A methionine on a strand of the Ig-like domain of human Obscurin-like protein 1 marks this binding site, with valines nearby and acidic side chains around the edges. The binder is a 118-residue nanobody.

Target sequence: PPVHIVDPREHVFVHAITSECVMLACEVDREDAPVRWYKDGQEVEESDFVVLENEGPHRRLVLPATQPSDGGEFQCVAGDECAYFTVTIT

Starting nanobody: EVQLVESGGGLVQPGRSLTLSCAASGFTDGNSLEGWYRQAPGKQRELVAAIYRTRLFYADSVKGRFTISRDNAKNSIYLQMNSLRPEDTALYYCARTVYRNHVTTTVWGQGTQVTVSS

Structure prediction before any mutation:
Amino acid sequence: PPVHIVDPREHVFVHAITSECVMLACEVDREDAPVRWYKDGQEVEESDFVVLENEGPHRRLVLPATQPSDGGEFQCVAGDECAYFTVTIT
Amino acid sequence: EVQLVESGGGLVQPGRSLTLSCAASGFTDGNSLEGWYRQAPGKQRELVAAIYRTRLFYADSVKGRFTISRDNAKNSIYLQMNSLRPEDTALYYCARTVYRNHVTTTVWGQGTQVTVSS
């Protein structure tokens, strides 16, 4: 069966100050459904300072210590559905 | 409302150790990241170490020398700093970041000064 993103249902806008942590999250209707995260059209990969986490139906992208270059247009893609986040770091 | 109070900073000689403590007051729930950040004069504030759920994060410059820990009973986190170097000199901040309903909120402590000098 197709997967659906149950939250967020509208475009999310996030504002933070340099060095602050930023967290983005989606909730999907199937705990086994994978997602892909994108920033400005490029798939996000986990690193020491970019955490991708799945917990039950929750899918999270965590930036523990942000710089202005970490801002941008983020997407969480589950099947044919997508959630959108605009992140601004000042 | 959450308040964070750091303690344990001071002046120490290179090669020595120091333990920083951060006590949180007030109620918080939701997903949180707790950590230590530092800012040296003329530099950007940077992450030193953080705890997110069961994951631990360390800046490359402190790996193997610093250890972050949490005591849930005391609602406190700690930073054990071993083999201190002059470049570790900075104002050290404790911070807690909470995510709730698509809003990320960070609470910062006032900071505690660590100075490593002979």

Numbering runs sequentially along each chain and follows no antibody scheme. All structures here are computed, and each outcome is judged from the modelled interface, with nothing measured. Every mutant is built on and compared with the incumbent, the best design so far.

Q: The binder's H102, in CDR3, hydrogen-bonds to target D7 and rests against D7, P8 and V12. Is the H102N mutant predicted to gain or lose affinity?

A: Neither; predicted affinity holds, and the incumbent stays. Asparagine keeps only the contact with target V12. New contacts elsewhere, including binder Y52 with target V51 and binder Y99 with target L24, may offset the loss.

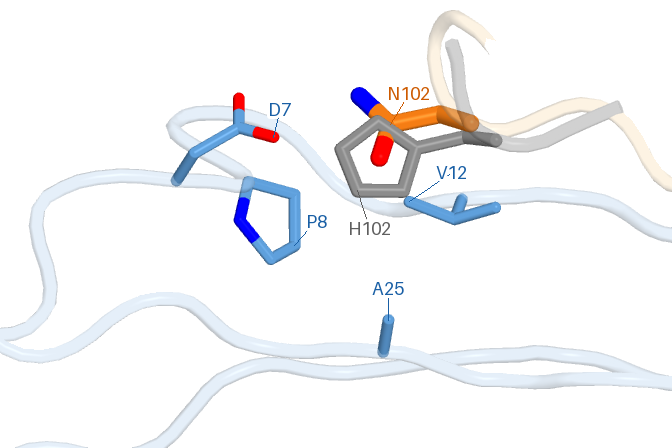
H102N is shown with the old side chain in gray, the new one in orange, and target D7, P8, V12 and A25 in blue. These views use one predicted model apiece and draw its polar contacts as dashes; some don't hold up in repeat predictions, and the text doesn't count them.

Q: In CDR1, binder N31 only grazes target R60. Is N31Q modelled as a stronger or weaker binder than the incumbent?

A: About on par, so it is not kept. The longer glutamine settles against target R60, but that contact appears to add little.

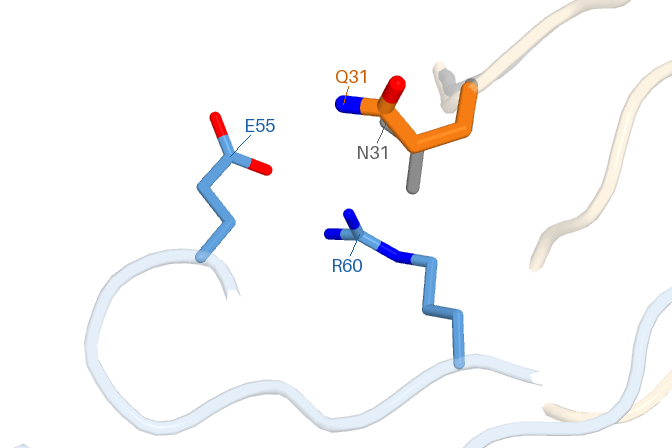
N31Q is shown beside target E55 and R60.

Q: Binder Y52, in CDR2, lies against target M23, E53 and V62 and hydrogen-bonds to E53, while binder H102 meets target D7, P8 and V12. Does Y52R+H102G push predicted affinity up or down?

A: Down, and the pair is dropped. Arginine forms a salt bridge with target E53, but leaves V62 and sits near the target's positive R60. Glycine scarcely reaches target V12, and binder T106 and W108 lose touch with target E20. Either substitution, or both, could be responsible.

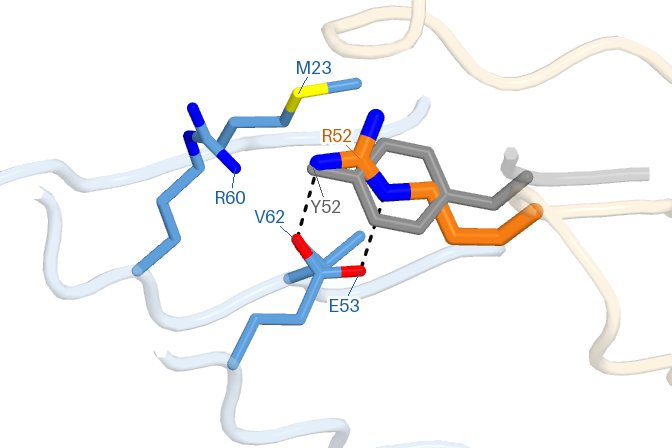
Y52R is shown among target M23, E53, R60 and V62.

Q: H102I puts a branched hydrocarbon in place of the binder histidine that bonds to target D7. Does it compromise modelled binding?

A: Yes, it does, and histidine stays. Isoleucine makes only glancing contact with target D7 and V12, and binder T106 and W108 again part from target E20. Since asparagine is tolerated, this spot beside an aspartate may prefer a polar side chain, even without a direct hydrogen bond.

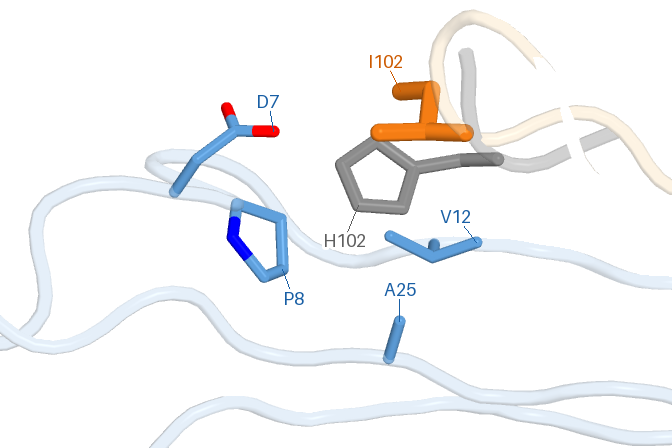
H102I is shown with target D7, P8, V12 and A25.

Q: Binder T106, in CDR3, leans on target E20. What is the expected effect of T106H on binding?

A: It is expected to diminish binding slightly, so it is set aside. Histidine hydrogen-bonds to target E20 and the backbone of C21. However, binder T104 loses its bond to the target's M23 backbone, and binder W108 leaves E20. Accommodating the larger ring may cost its neighbours more than the new bonds repay.

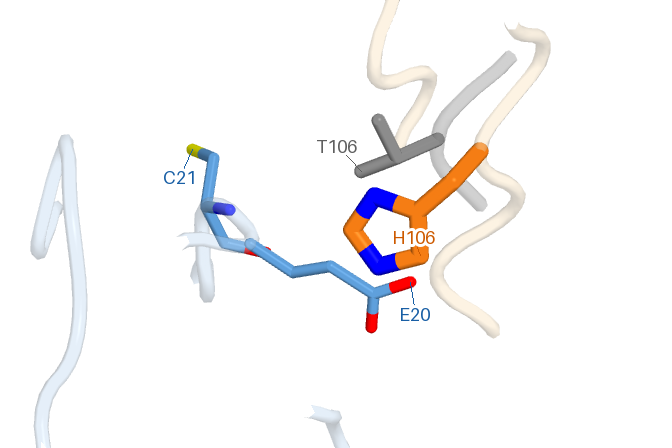
T106H is shown next to target E20 and C21.

Q: Y52M removes the binder tyrosine that covers target M23 and V62 and bonds to E53. Does it reduce predicted affinity?

A: Yes, predicted affinity decreases, and tyrosine stays. Methionine touches the same target residues but lacks the hydrogen bond. Binder L33 also loses target C21 and P64, and binder L47 loses target A65. Hydrophobic contact alone seems insufficient here, perhaps because a polar link to E53 helps seat the nanobody.

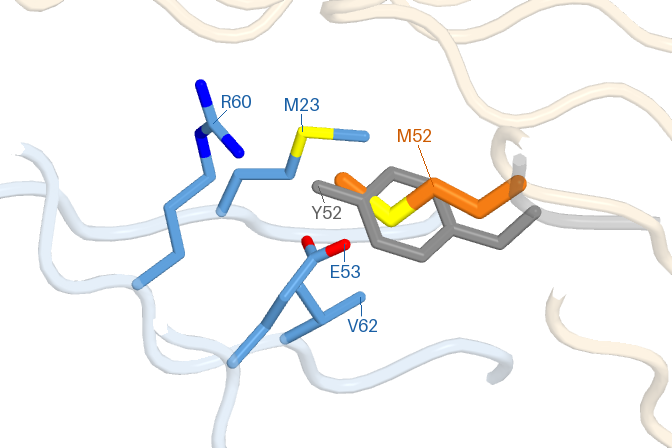
Y52M is shown with target M23, E53, R60 and V62.

Q: Binder V98, in CDR3, has no lasting contact with the target. Is V98T predicted to gain or lose affinity?

A: It is predicted to gain, and becomes the incumbent. Threonine has no lasting target contact either, so the contacts do not explain the result. A polar group of similar size might favor a useful loop shape, but that is conjecture.

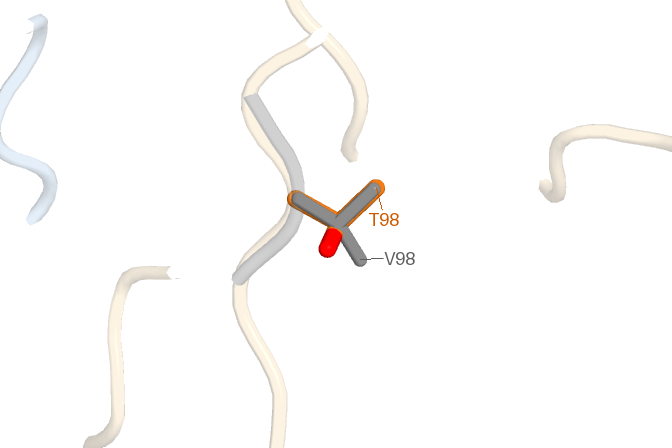
V98T is shown with no target residue close enough to be drawn.

Q: Next along CDR3, binder Y99 rests on target M23 and A25. Is Y99L modelled as a stronger or weaker binder than the incumbent?

A: Stronger, and it is carried forward with V98T. Leucine keeps target M23 and gives up A25. A compact aliphatic side chain may fit against the methionine better than a large aromatic one, so touching more residues is not always an advantage.

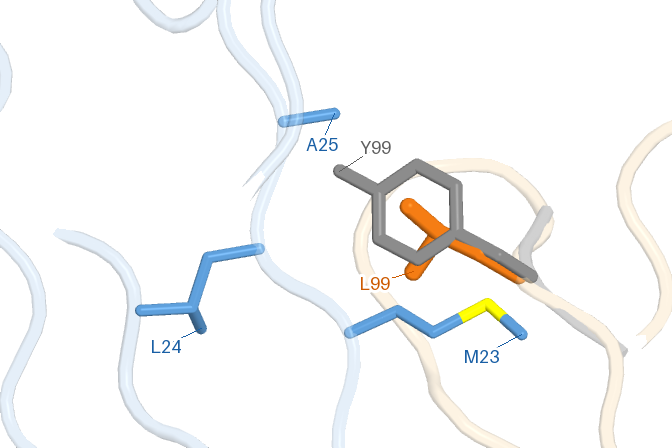
Y99L is shown beside target M23, L24 and A25.

Q: Binder R53, in CDR2, forms salt bridges with target E53 and E55 but lies near the like-charged target R60. Does R53H move computed affinity up or down?

A: Neither direction, it seems, and arginine stays. Histidine trades the salt bridges for a hydrogen bond to target E53. Relief from repulsion by R60 may balance the lost attraction.

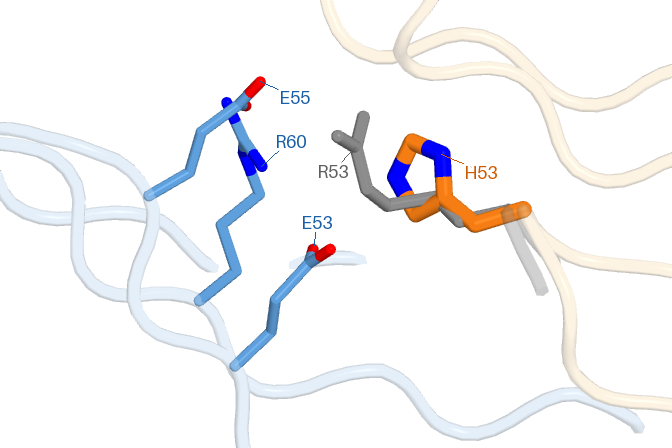
R53H is shown with target E53, E55 and R60.

Q: Binder L99 touches target M23, while binder T104 sits against target V22 and hydrogen-bonds to the M23 backbone. Does L99M+T104A compromise predicted binding?

A: Yes, severely, and neither substitution is kept. Methionine reaches target M23 and L24. Alanine touches M23 but loses both V22 and the backbone bond, and binder R45 loses its hydrogen bond to target S19. Shrinking position 104 plausibly loosens CDR3 from this strand, though its effect cannot be separated from that of L99M.

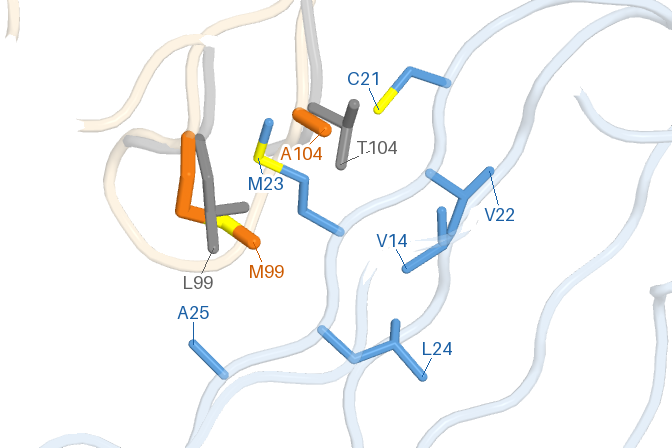
L99M+T104A is shown with target V14 and C21 through A25.

Q: Binder R55, in CDR2, makes a salt bridge with target E46. What effect is R55F expected to have on binding?

A: Essentially none, so the incumbent stands. Phenylalanine gives up the salt bridge and lies against target V51 and E53, while binder Y52 gains a hydrogen bond to target R60. The new contacts appear to be a fair exchange for the charge pair.

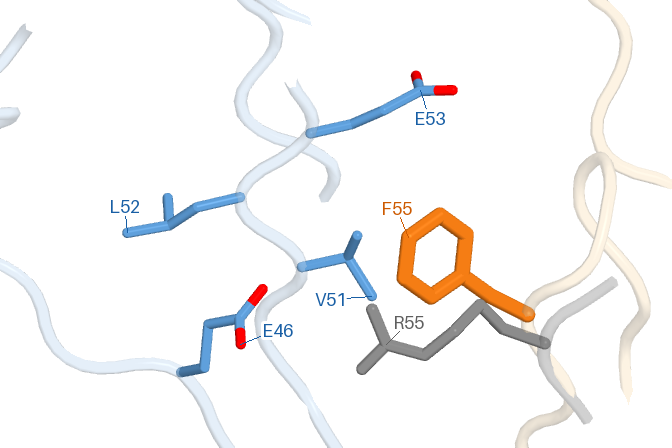
R55F is shown among target E46, V51, L52 and E53.

Q: In the incumbent, T97 of CDR3 nestles against target C21 and M23. Does T97V reduce modelled affinity?

A: No, modelled affinity seems steady, and threonine remains. Valine has nearly the same shape and meets the same target residues, suggesting that shape matters more here than the hydroxyl.

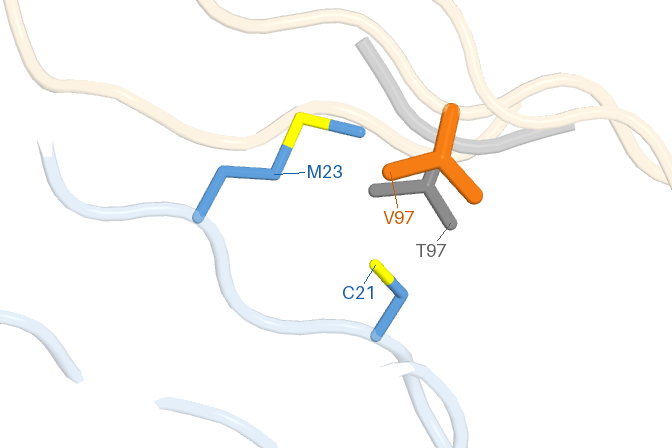
T97V is shown next to target C21 and M23.

Q: Binder Y52 now contacts target M23, V51, E53 and V62, still hydrogen-bonding to E53. Is Y52K predicted to gain or lose affinity?

A: Likely neither; predicted affinity holds, and tyrosine is retained. Lysine keeps target M23 and V62 and forms a salt bridge with E53, although it nears target R60 and binder R53 loses its own bridge to E53. Set beside methionine, this suggests that the position needs both hydrophobic contact and a polar partner for E53.

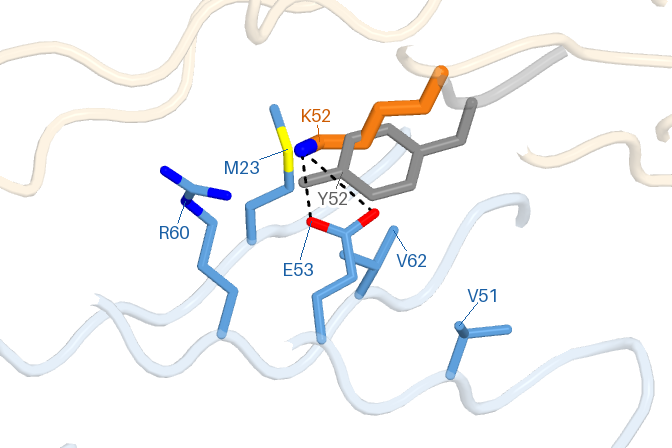
Y52K is shown with target M23, V51, E53, R60 and V62.

Q: Binder G30, in CDR1, makes no consistent target contact, and binder T104 meets target V22 and bonds to the M23 backbone. Is G30R+T104I modelled as a stronger or weaker binder than the incumbent?

A: Slightly stronger, and both substitutions are carried forward. Arginine forms a salt bridge with target E55. Isoleucine gives up the backbone bond but lies against target V22 and M23. Either could supply the gain, and the backbone bond appears dispensable in this combination.

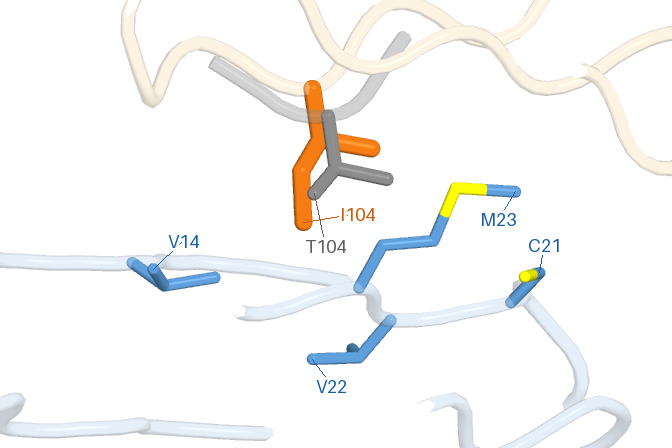
T104I is shown beside target V14, C21, V22 and M23.

Q: Binder L99 rests on target M23, and binder T106 now just brushes target E20. Does L99F+T106H push predicted affinity up or down?

A: Down, so the incumbent stays. Phenylalanine spans target M23 and A25, while histidine touches target E20 and C21 and hydrogen-bonds to E20. Binder D60 also comes near the like-charged target D48. The result fits the earlier preferences for leucine over an aromatic ring at 99 and threonine over histidine at 106, though neither substitution is isolated here.

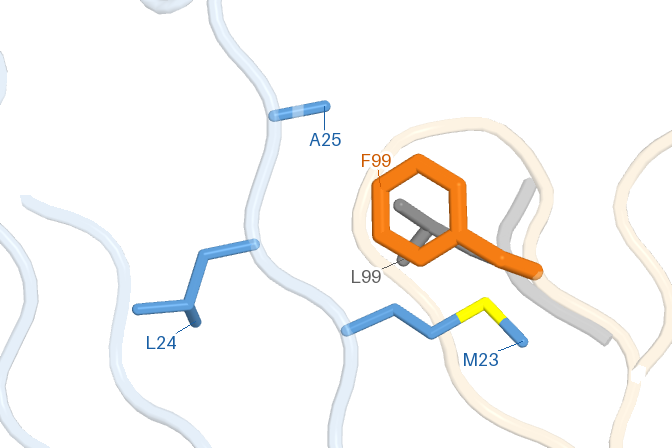
L99F is shown with target M23, L24 and A25.

The best design overall carries G30R+V98T+Y99L+T104I. It is predicted to bind far better than the starting nanobody, and its interface is modelled with confidence.

Final nanobody: EVQLVESGGGLVQPGRSLTLSCAASGFTDRNSLEGWYRQAPGKQRELVAAIYRTRLFYADSVKGRFTISRDNAKNSIYLQMNSLRPEDTALYYCARTTLRNHVITTVWGQGTQVTVSS

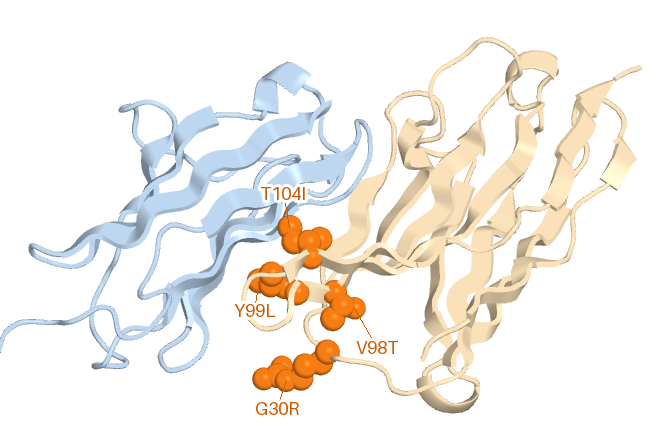
The whole final complex is shown with the target in pale blue, the binder in pale orange, and the side chains that differ from the start as orange spheres.

The predictions favor a binder that surrounds the target's C21, V22 and M23 with compact CDR3 side chains: threonine or valine at 97, leucine at 99, and a branched residue at 104, where isoleucine is supported only alongside G30R. Threonine is preferred to valine at binder position 98, for reasons the contacts leave open.

Around that patch, they favor polar partners for the target's acids. Binder position 52 suits tyrosine or lysine, which cover target M23 and V62 while engaging E53, and position 102 suits histidine or asparagine near target D7. Binder arginines at 30, 53 and 55 pair with target glutamates, although histidine at 53 or phenylalanine at 55 does about as well.

The predictions argue against methionine at binder position 52, isoleucine at 102, histidine at 106 and probably aromatic rings at 99. Evidence from paired substitutions also urges caution about stripping position 102 or 104 down to a tiny side chain.